# A nanobody against the helix and loop of EDM56_03900

A methionine on a helix of the bacterial UPF0102 protein EDM56_03900 sat at the center of this site, where the starting nanobody's CDR2 and CDR3 converged. Acidic residues flanked it, and a loop with two consecutive prolines ran alongside.

Target: MKGYSRSQLGQAGEDMAEAYLQEQGYEILARNFRTRHGEIDRIVRQGSTLVFVEVKTRRSLTHGTPTEAITVQKRQKLRQTALAYLQEHGGNGEILRFDVISILLQNAEPPKIEHLQNAF

Starting nanobody: EVQLVESGGGLVQPGGSLTLSCAASGSISRFHVLAWYRQAPGKKRELVAGIYVGGYTDYADSVKGRFTISRDNAKNSVYLQMNSLRAEDTAVYYCAVSKHVTARGLHWGQGTLVTVSS

The two are predicted to dock like this:
Amino acid sequence: MKGYSRSQLGQAGEDMAEAYLQEQGYEILARNFRTRHGEIDRIVRQGSTLVFVEVKTRRSLTHGTPTEAITVQKRQKLRQTALAYLQEHGGNGEILRFDVISILLQNAEPPKIEHLQNAF
Amino acid sequence: EVQLVESGGGLVQPGGSLTLSCAASGSISRFHVLAWYRQAPGKKRELVAGIYVGGYTDYADSVKGRFTISRDNAKNSVYLQMNSLRAEDTAVYYCAVSKHVTARGLHWGQGTLVTVSS
Repeated sequence: MKGYSRSQLGQAGEDMAEAYLQEQGYEILARNFRTRHGEIDRIVRQGSTLVFVEVKTRRSLTHGTPTEAITVQKRQKLRQTALAYLQEHGGNGEILRFDVISILLQNAEPPKIEHLQNAF
Repeated sequence: EVQLVESGGGLVQPGGSLTLSCAASGSISRFHVLAWYRQAPGKKRELVAGIYVGGYTDYADSVKGRFTISRDNAKNSVYLQMNSLRAEDTAVYYCAVSKHVTARGLHWGQGTLVTVSS
């Protein structure tokens, strides 16, 4: 019996990733930014660095590696979506970074969080 | 410094139910992790159930389907509804809260004893 649907688990992961980013000093600029090309789970800033974040949530290590590779096609869509954000909200001299935050939730244990900077 | 006071423990027969309460001295809406832990005699303290930021809840396998964690922000309280109790649920139960998504820096209550016995 599942405790949550897949969309609920994903939302929980995104909420946890956001809380983690805030604890690390990032400013949250956008949540679930969408275009016809794709969606970016979080867009955050740390100093002069603008970071586009993909959140991956897993319940068990036995069903995959700690970090699944992002396909070439997915990376291209994320980069196109990031460009759309910059065109819409302006970007001026910022360092761009694309990160993955992997969240593992296991049986009421504290979440295990991996923050992979420059992951794609 | 938040203070946590657990209540609702006691003696109950197998198959019975209990509700544990944890009253906080201040607002619980700021904490990212609200949890119940337990420690049986001679065993390590273990996580029983947690409420994480965003309202997601999760449970230890041994209590899934029998226990429910909840919170009431207006009363600054966290609850653990325990149903279908078994002898192995006998333990001191602790309320814990954290300002971080991880368990780092947990603040603990003093505990409430639950005994499940015929």

All complexes here were modeled, so their binding outcomes were predictions rather than measurements. Numbering runs sequentially along each chain, not by an antibody scheme. Substitutions were always in the nanobody, and each design was built from and compared with the best design so far.

## CDR3 and CDR2 along the helix

The first design carried H100->R + V101->K in CDR3. H100 had rested against target E23, while V101 had touched target M16, A19 and I113 and made a backbone hydrogen bond to E23. Predicted binding was reduced. No reliable pose emerged, but a lysine probably suited that nonpolar patch poorly, and the arginine may have contributed.

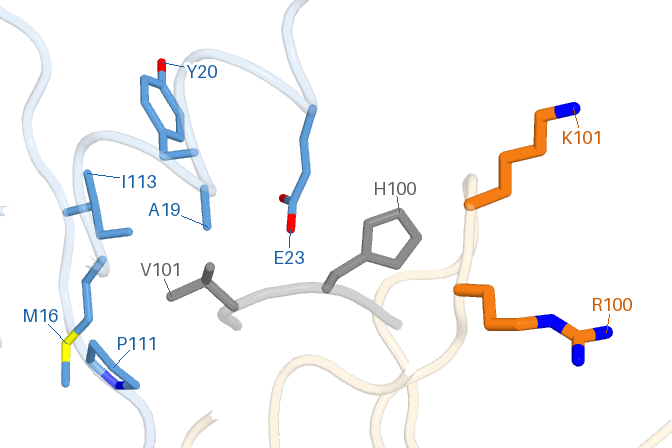
H100->R + V101->K overlaid on the earlier pose, with old side chains gray, new ones orange and target residues, including M16, E23 and I113, blue. The close-ups each come from a single predicted structure, whose polar contacts are dashed; the discussion ignores those that don't recur across predictions.

V53->L + H100->D changed a CDR2 contact with target M16 and the histidine beside target E23. Predicted binding was essentially unchanged, and the starting design stayed. L53 reached target D15 as well as M16, while D100 put a negative charge near E23. The nanobody shifted, and its Y56 left target A12, M16 and L105, so gains and losses may have canceled.

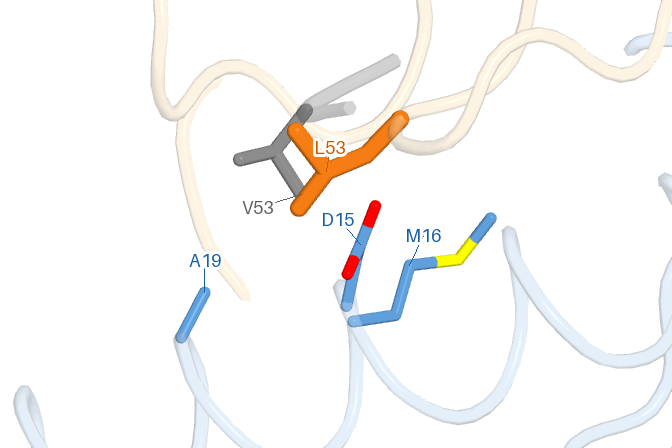
V53->L beside target D15, M16 and A19.

In Y52->E + Y59->I, two CDR2 tyrosines were replaced. Y52 had lain against target M16 and P111, whereas Y59 had only grazed target N107. This design was predicted to bind more weakly and could not be placed with confidence. A carboxylate between methionine and proline was a plausible cause.

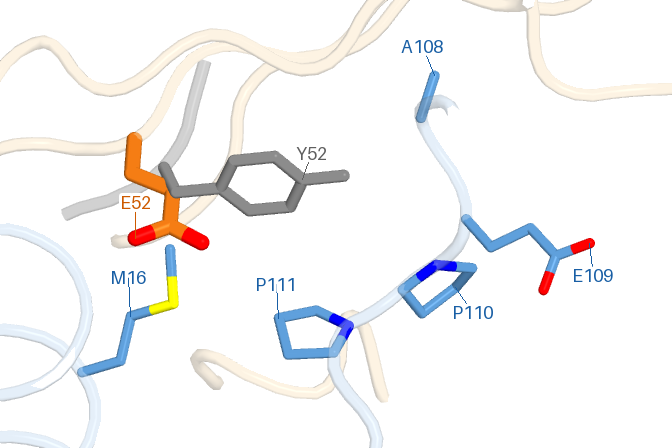
Y52->E overlaid on the earlier pose, near target M16, P110 and P111.

Y52->T, on its own, removed the same ring from target M16 and P111. The substitution was predicted to diminish binding. The pose was uncertain, but since threonine is neutral, the result suggested that losing the ring was costly even without an added charge.

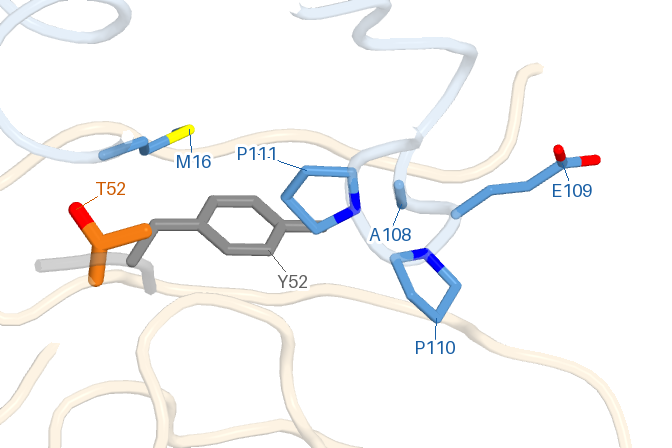
Y52->T overlaid on the earlier pose, with target M16 and A108 through P111.

Next came V53->L + T57->V. V53 had touched target M16, and T57 in CDR2 had hydrogen-bonded to target Y4 through both backbone and side chain. Predicted binding was reduced, with no dependable pose. Valine lacks threonine's hydroxyl, but the effects of the two substitutions could not be separated.

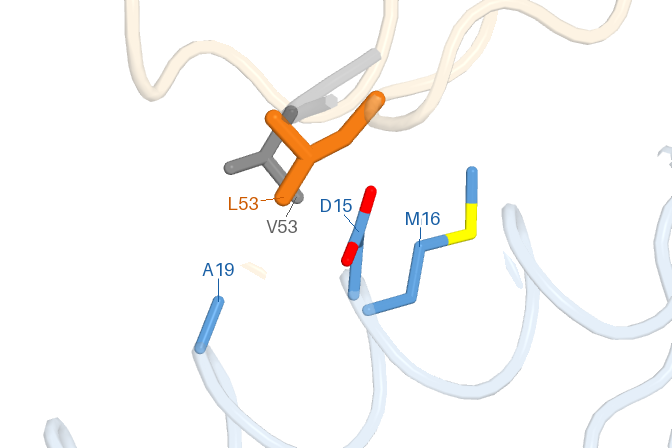
V53->L with target helix residues D15, M16 and A19.

Y56->F + T102->N involved both loops. Y56 in CDR2 had nestled among target Y4, L9, A12, M16 and L105 and hydrogen-bonded to R59, while T102 in CDR3 had brushed target P111. Predicted binding stayed about level, so neither was kept. In a shifted pose, F56 touched target Q8, L9 and A12, and N102 hydrogen-bonded to the target backbone at P111 and I113. Those bonds may have offset the lost tyrosine contacts.

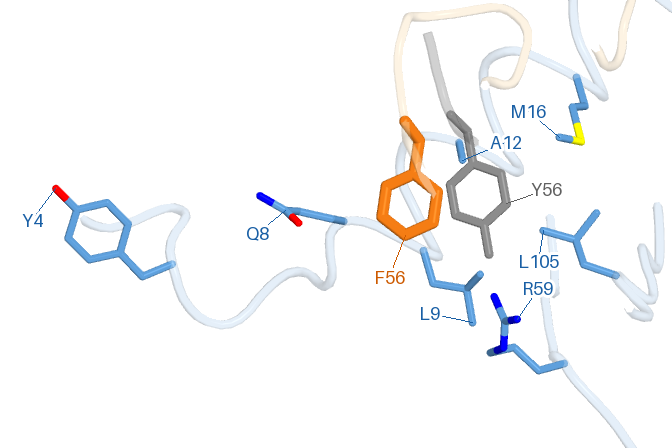
Y56->F among target Y4, Q8, L9, A12 and R59.

## Near the target's loops and the CDR2 turn

A103->G removed a CDR3 methyl group that had leaned on target P110. Predicted binding was greatly improved, and this became the best design so far. G103 made no lasting target contact, but nanobody Y52 now met P110, H32 in CDR1 hydrogen-bonded to target E23, and framework K64 to target N107. Y52 left target M16, and D58 lost its salt bridge to target R59. Glycine's small size or backbone freedom probably let the neighboring loops settle better.

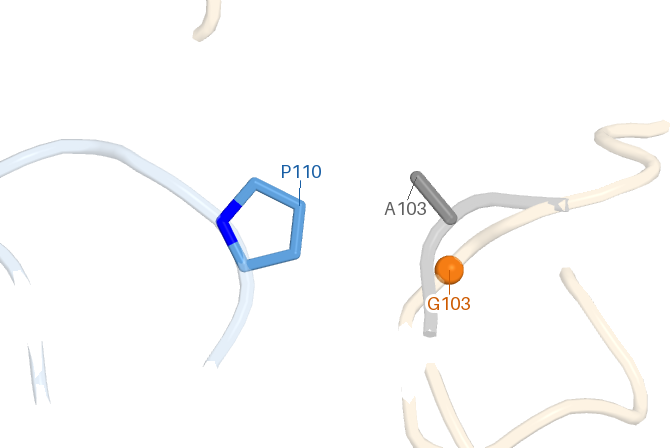
A103->G next to target P110.

With G103 in place, D58->K + V101->Y was tried. D58 in CDR2 had hydrogen-bonded to the backbone of target A108, and V101 had sat among target M16, Y20, E23 and I113. The design was predicted to bind much more weakly, and no convincing pose was found. Lysine cannot accept a hydrogen bond as aspartate does, and tyrosine may have been too bulky, so either could have been responsible.

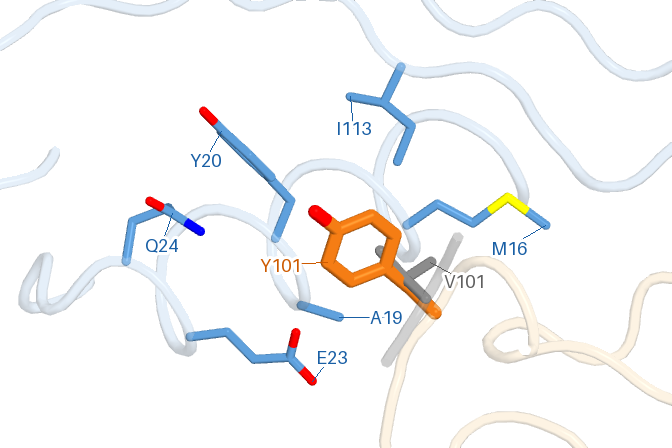
V101->Y among target M16, A19, Y20, E23 and I113.

G54->T added a side chain in CDR2 where glycine had only skimmed target D15. Predicted binding fell sharply. No pose was trustworthy, but a branched residue may have crowded the helix or strained a turn that needed glycine's flexibility.

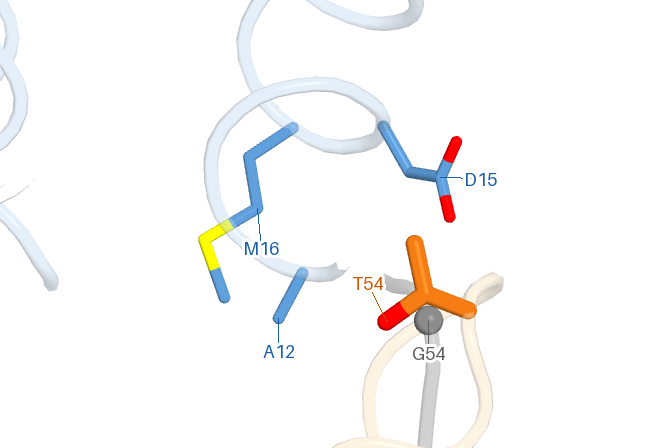
G54->T facing target A12, D15 and M16.

G55->D + T57->I altered two CDR2 residues near target Y4, which G55 had grazed and T57 had hydrogen-bonded. The pair was predicted to boost binding and was carried forward. D55 still scarcely reached Y4, and I57 kept only the backbone bond, so the threonine hydroxyl appeared dispensable. Nanobody V101 traded target Y20 for A19. These contacts did not readily explain the gain.

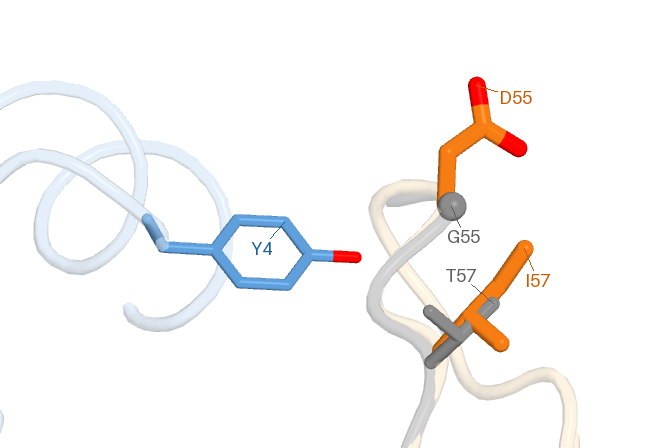
G55->D + T57->I around target Y4.

## Between the proline pair and the helix

In Y52->F + T102->I, the tyrosine had rested on target P110 and P111, and the threonine on target I113. Predicted binding was greatly reduced. Both new residues kept those partners, although nanobody H32 lost contact with target A19 and V101 no longer pressed against target E23. Such modest changes left the size of the drop unexplained.

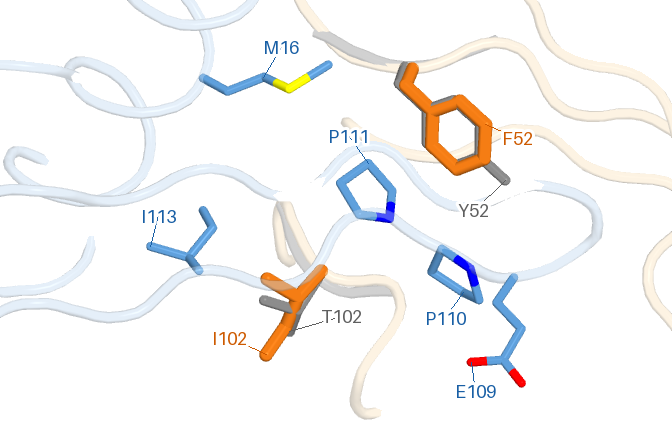
Y52->F + T102->I with target P110, P111 and I113.

Y52->M + V101->W replaced that same ring on the prolines, along with the valine touching target M16, A19, E23 and I113. Much weaker binding was predicted. M52 retained only P111. W101 spread to target Y20 and P111 but lost the backbone hydrogen bond to E23, and nanobody H32 lost its bond to E23 too, while H100 gained one. The large indole may have pushed these loops out of position.

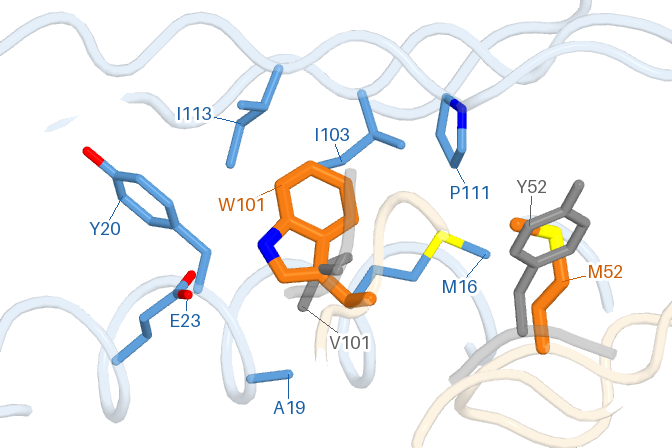
Y52->M + V101->W near target M16, Y20, E23 and P111.

V53->A + D58->F followed. V53 had covered target D15, M16 and A19, and D58 had bonded to the backbone of target A108. Together they were predicted to diminish binding substantially. A53 reached only M16, F58 lay against target N107 and A108 without the hydrogen bond, and nanobody H32 let go of target E23. Thinner helix coverage and lost polar contacts were both plausible causes.

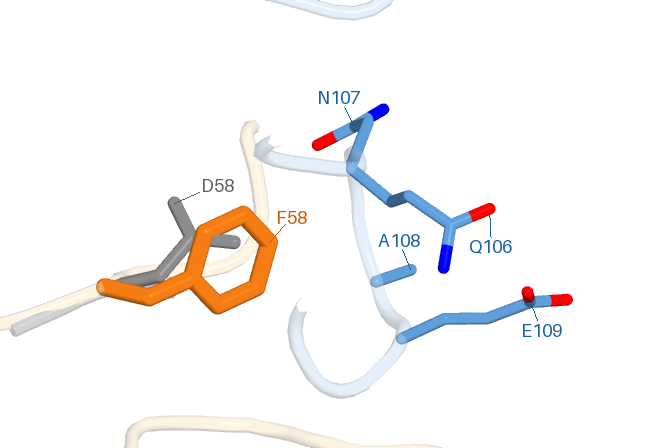
D58->F beside target Q106 through E109.

Y52->F + G105->N changed the ring on target P110 and P111 and a CDR3 glycine with no consistent target contact. This design was predicted to bind more tightly and became the best design so far. F52 stayed on both prolines, N105 found no steady partner, and framework D61 gained a backbone hydrogen bond to target N107. That pointed to T102->I as the likelier problem in the earlier Y52->F design, though neither substitution here could be credited alone.

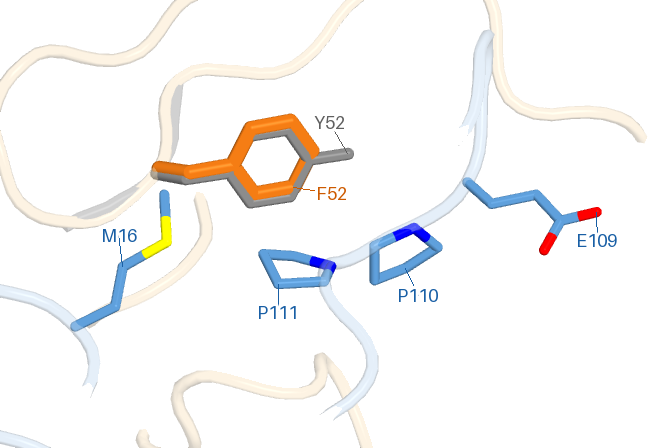
Y52->F with target M16, E109, P110 and P111.

## The helix face from L9 to E23

G54->L + K99->L replaced two lightly engaged residues: G54 had brushed target A12 and D15, and K99 in CDR3 had grazed target E23. Predicted binding dropped steeply, and the pose was unresolved. As with threonine, a side chain at position 54 probably fitted badly, although losing the lysine may also have mattered.

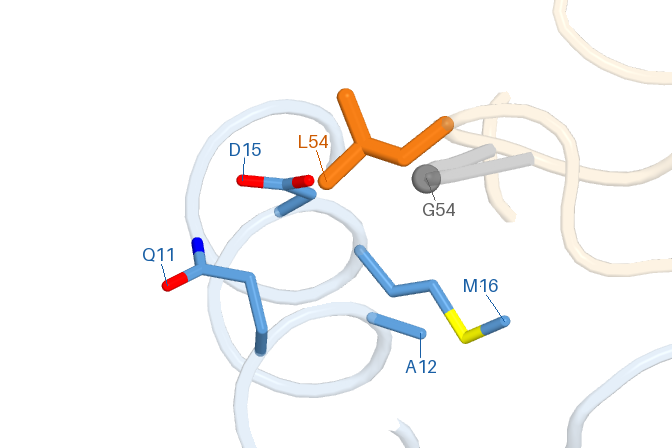
G54->L overlaid on the earlier pose, near target Q11, A12, D15 and M16.

In Y56->I + V101->H, the tyrosine had contacted target Y4, L9, M16 and L105, and the valine target M16, A19, Y20 and I113. The design was predicted to bind far more weakly and gave no reliable complex. Isoleucine probably could not span the ring's footprint, and histidine may have been too large and polar for the valine's niche.

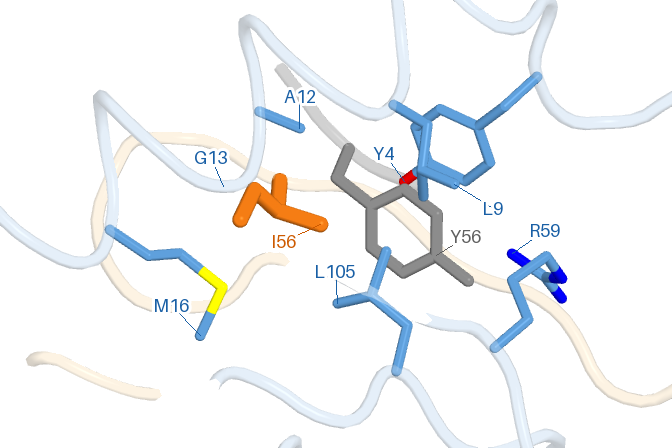
Y56->I among target Y4, L9, M16 and L105.

H32->F + V53->N exchanged the histidine bonded to target E23 and the valine on target D15, M16 and A19. Predicted binding was strongly reduced. F32 touched A19 in place of E23, while N53 touched M16 and bonded to the backbone of D15. Nanobody H100 and R104 picked up polar contacts with E23, but Y59 and D61 lost their backbone bonds to target N107. The new contacts apparently did not repay the losses.

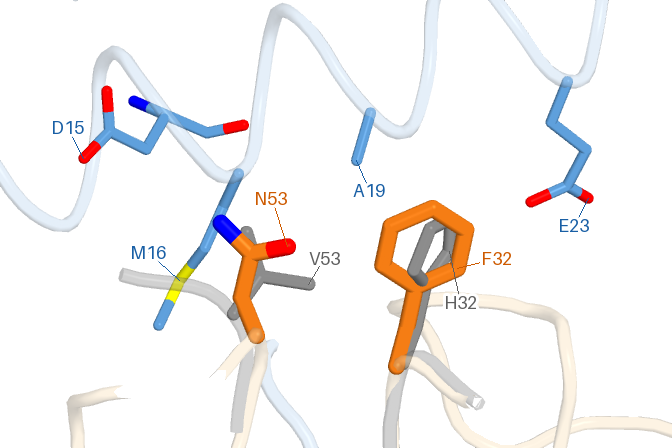
H32->F + V53->N against target D15, M16, A19 and E23.

## The interface as a whole

The best design overall carried Y52->F + G55->D + T57->I + A103->G + G105->N and was predicted, with a confidently modeled interface, to bind much more tightly than the start.

Its sequence: EVQLVESGGGLVQPGGSLTLSCAASGSISRFHVLAWYRQAPGKKRELVAGIFVGDYIDYADSVKGRFTISRDNAKNSVYLQMNSLRAEDTAVYYCAVSKHVTGRNLHWGQGTLVTVSS

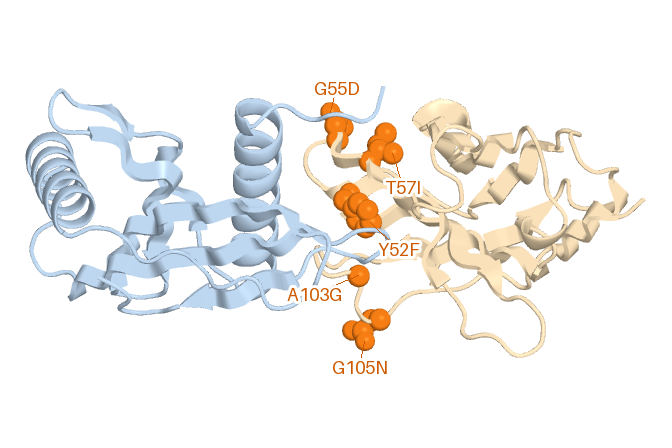
The final complex, with the target pale blue, the nanobody pale orange and side chains that differ from the start as orange spheres.

The predictions favored closely fitted nonpolar side chains around target M16 and the proline pair. On the nanobody, that meant compact valines at 53 and 101, an aromatic ring at 52 against target P110 and P111, and another at 56 toward target Y4 and L9. Hydrogen bonds framed this core, from H32 and the V101 backbone to target E23, from the I57 backbone to target Y4, and from D58, Y59 and D61 to target N107 and A108.

The clearest preferences, each isolated by a single substitution, were glycine at 103, glycine at 54 and a ring over threonine at 52. Paired substitutions argued more tentatively against bulky or charged residues at 101, isoleucine at 102, and giving up the hydrogen-bonding side chains of H32 and D58.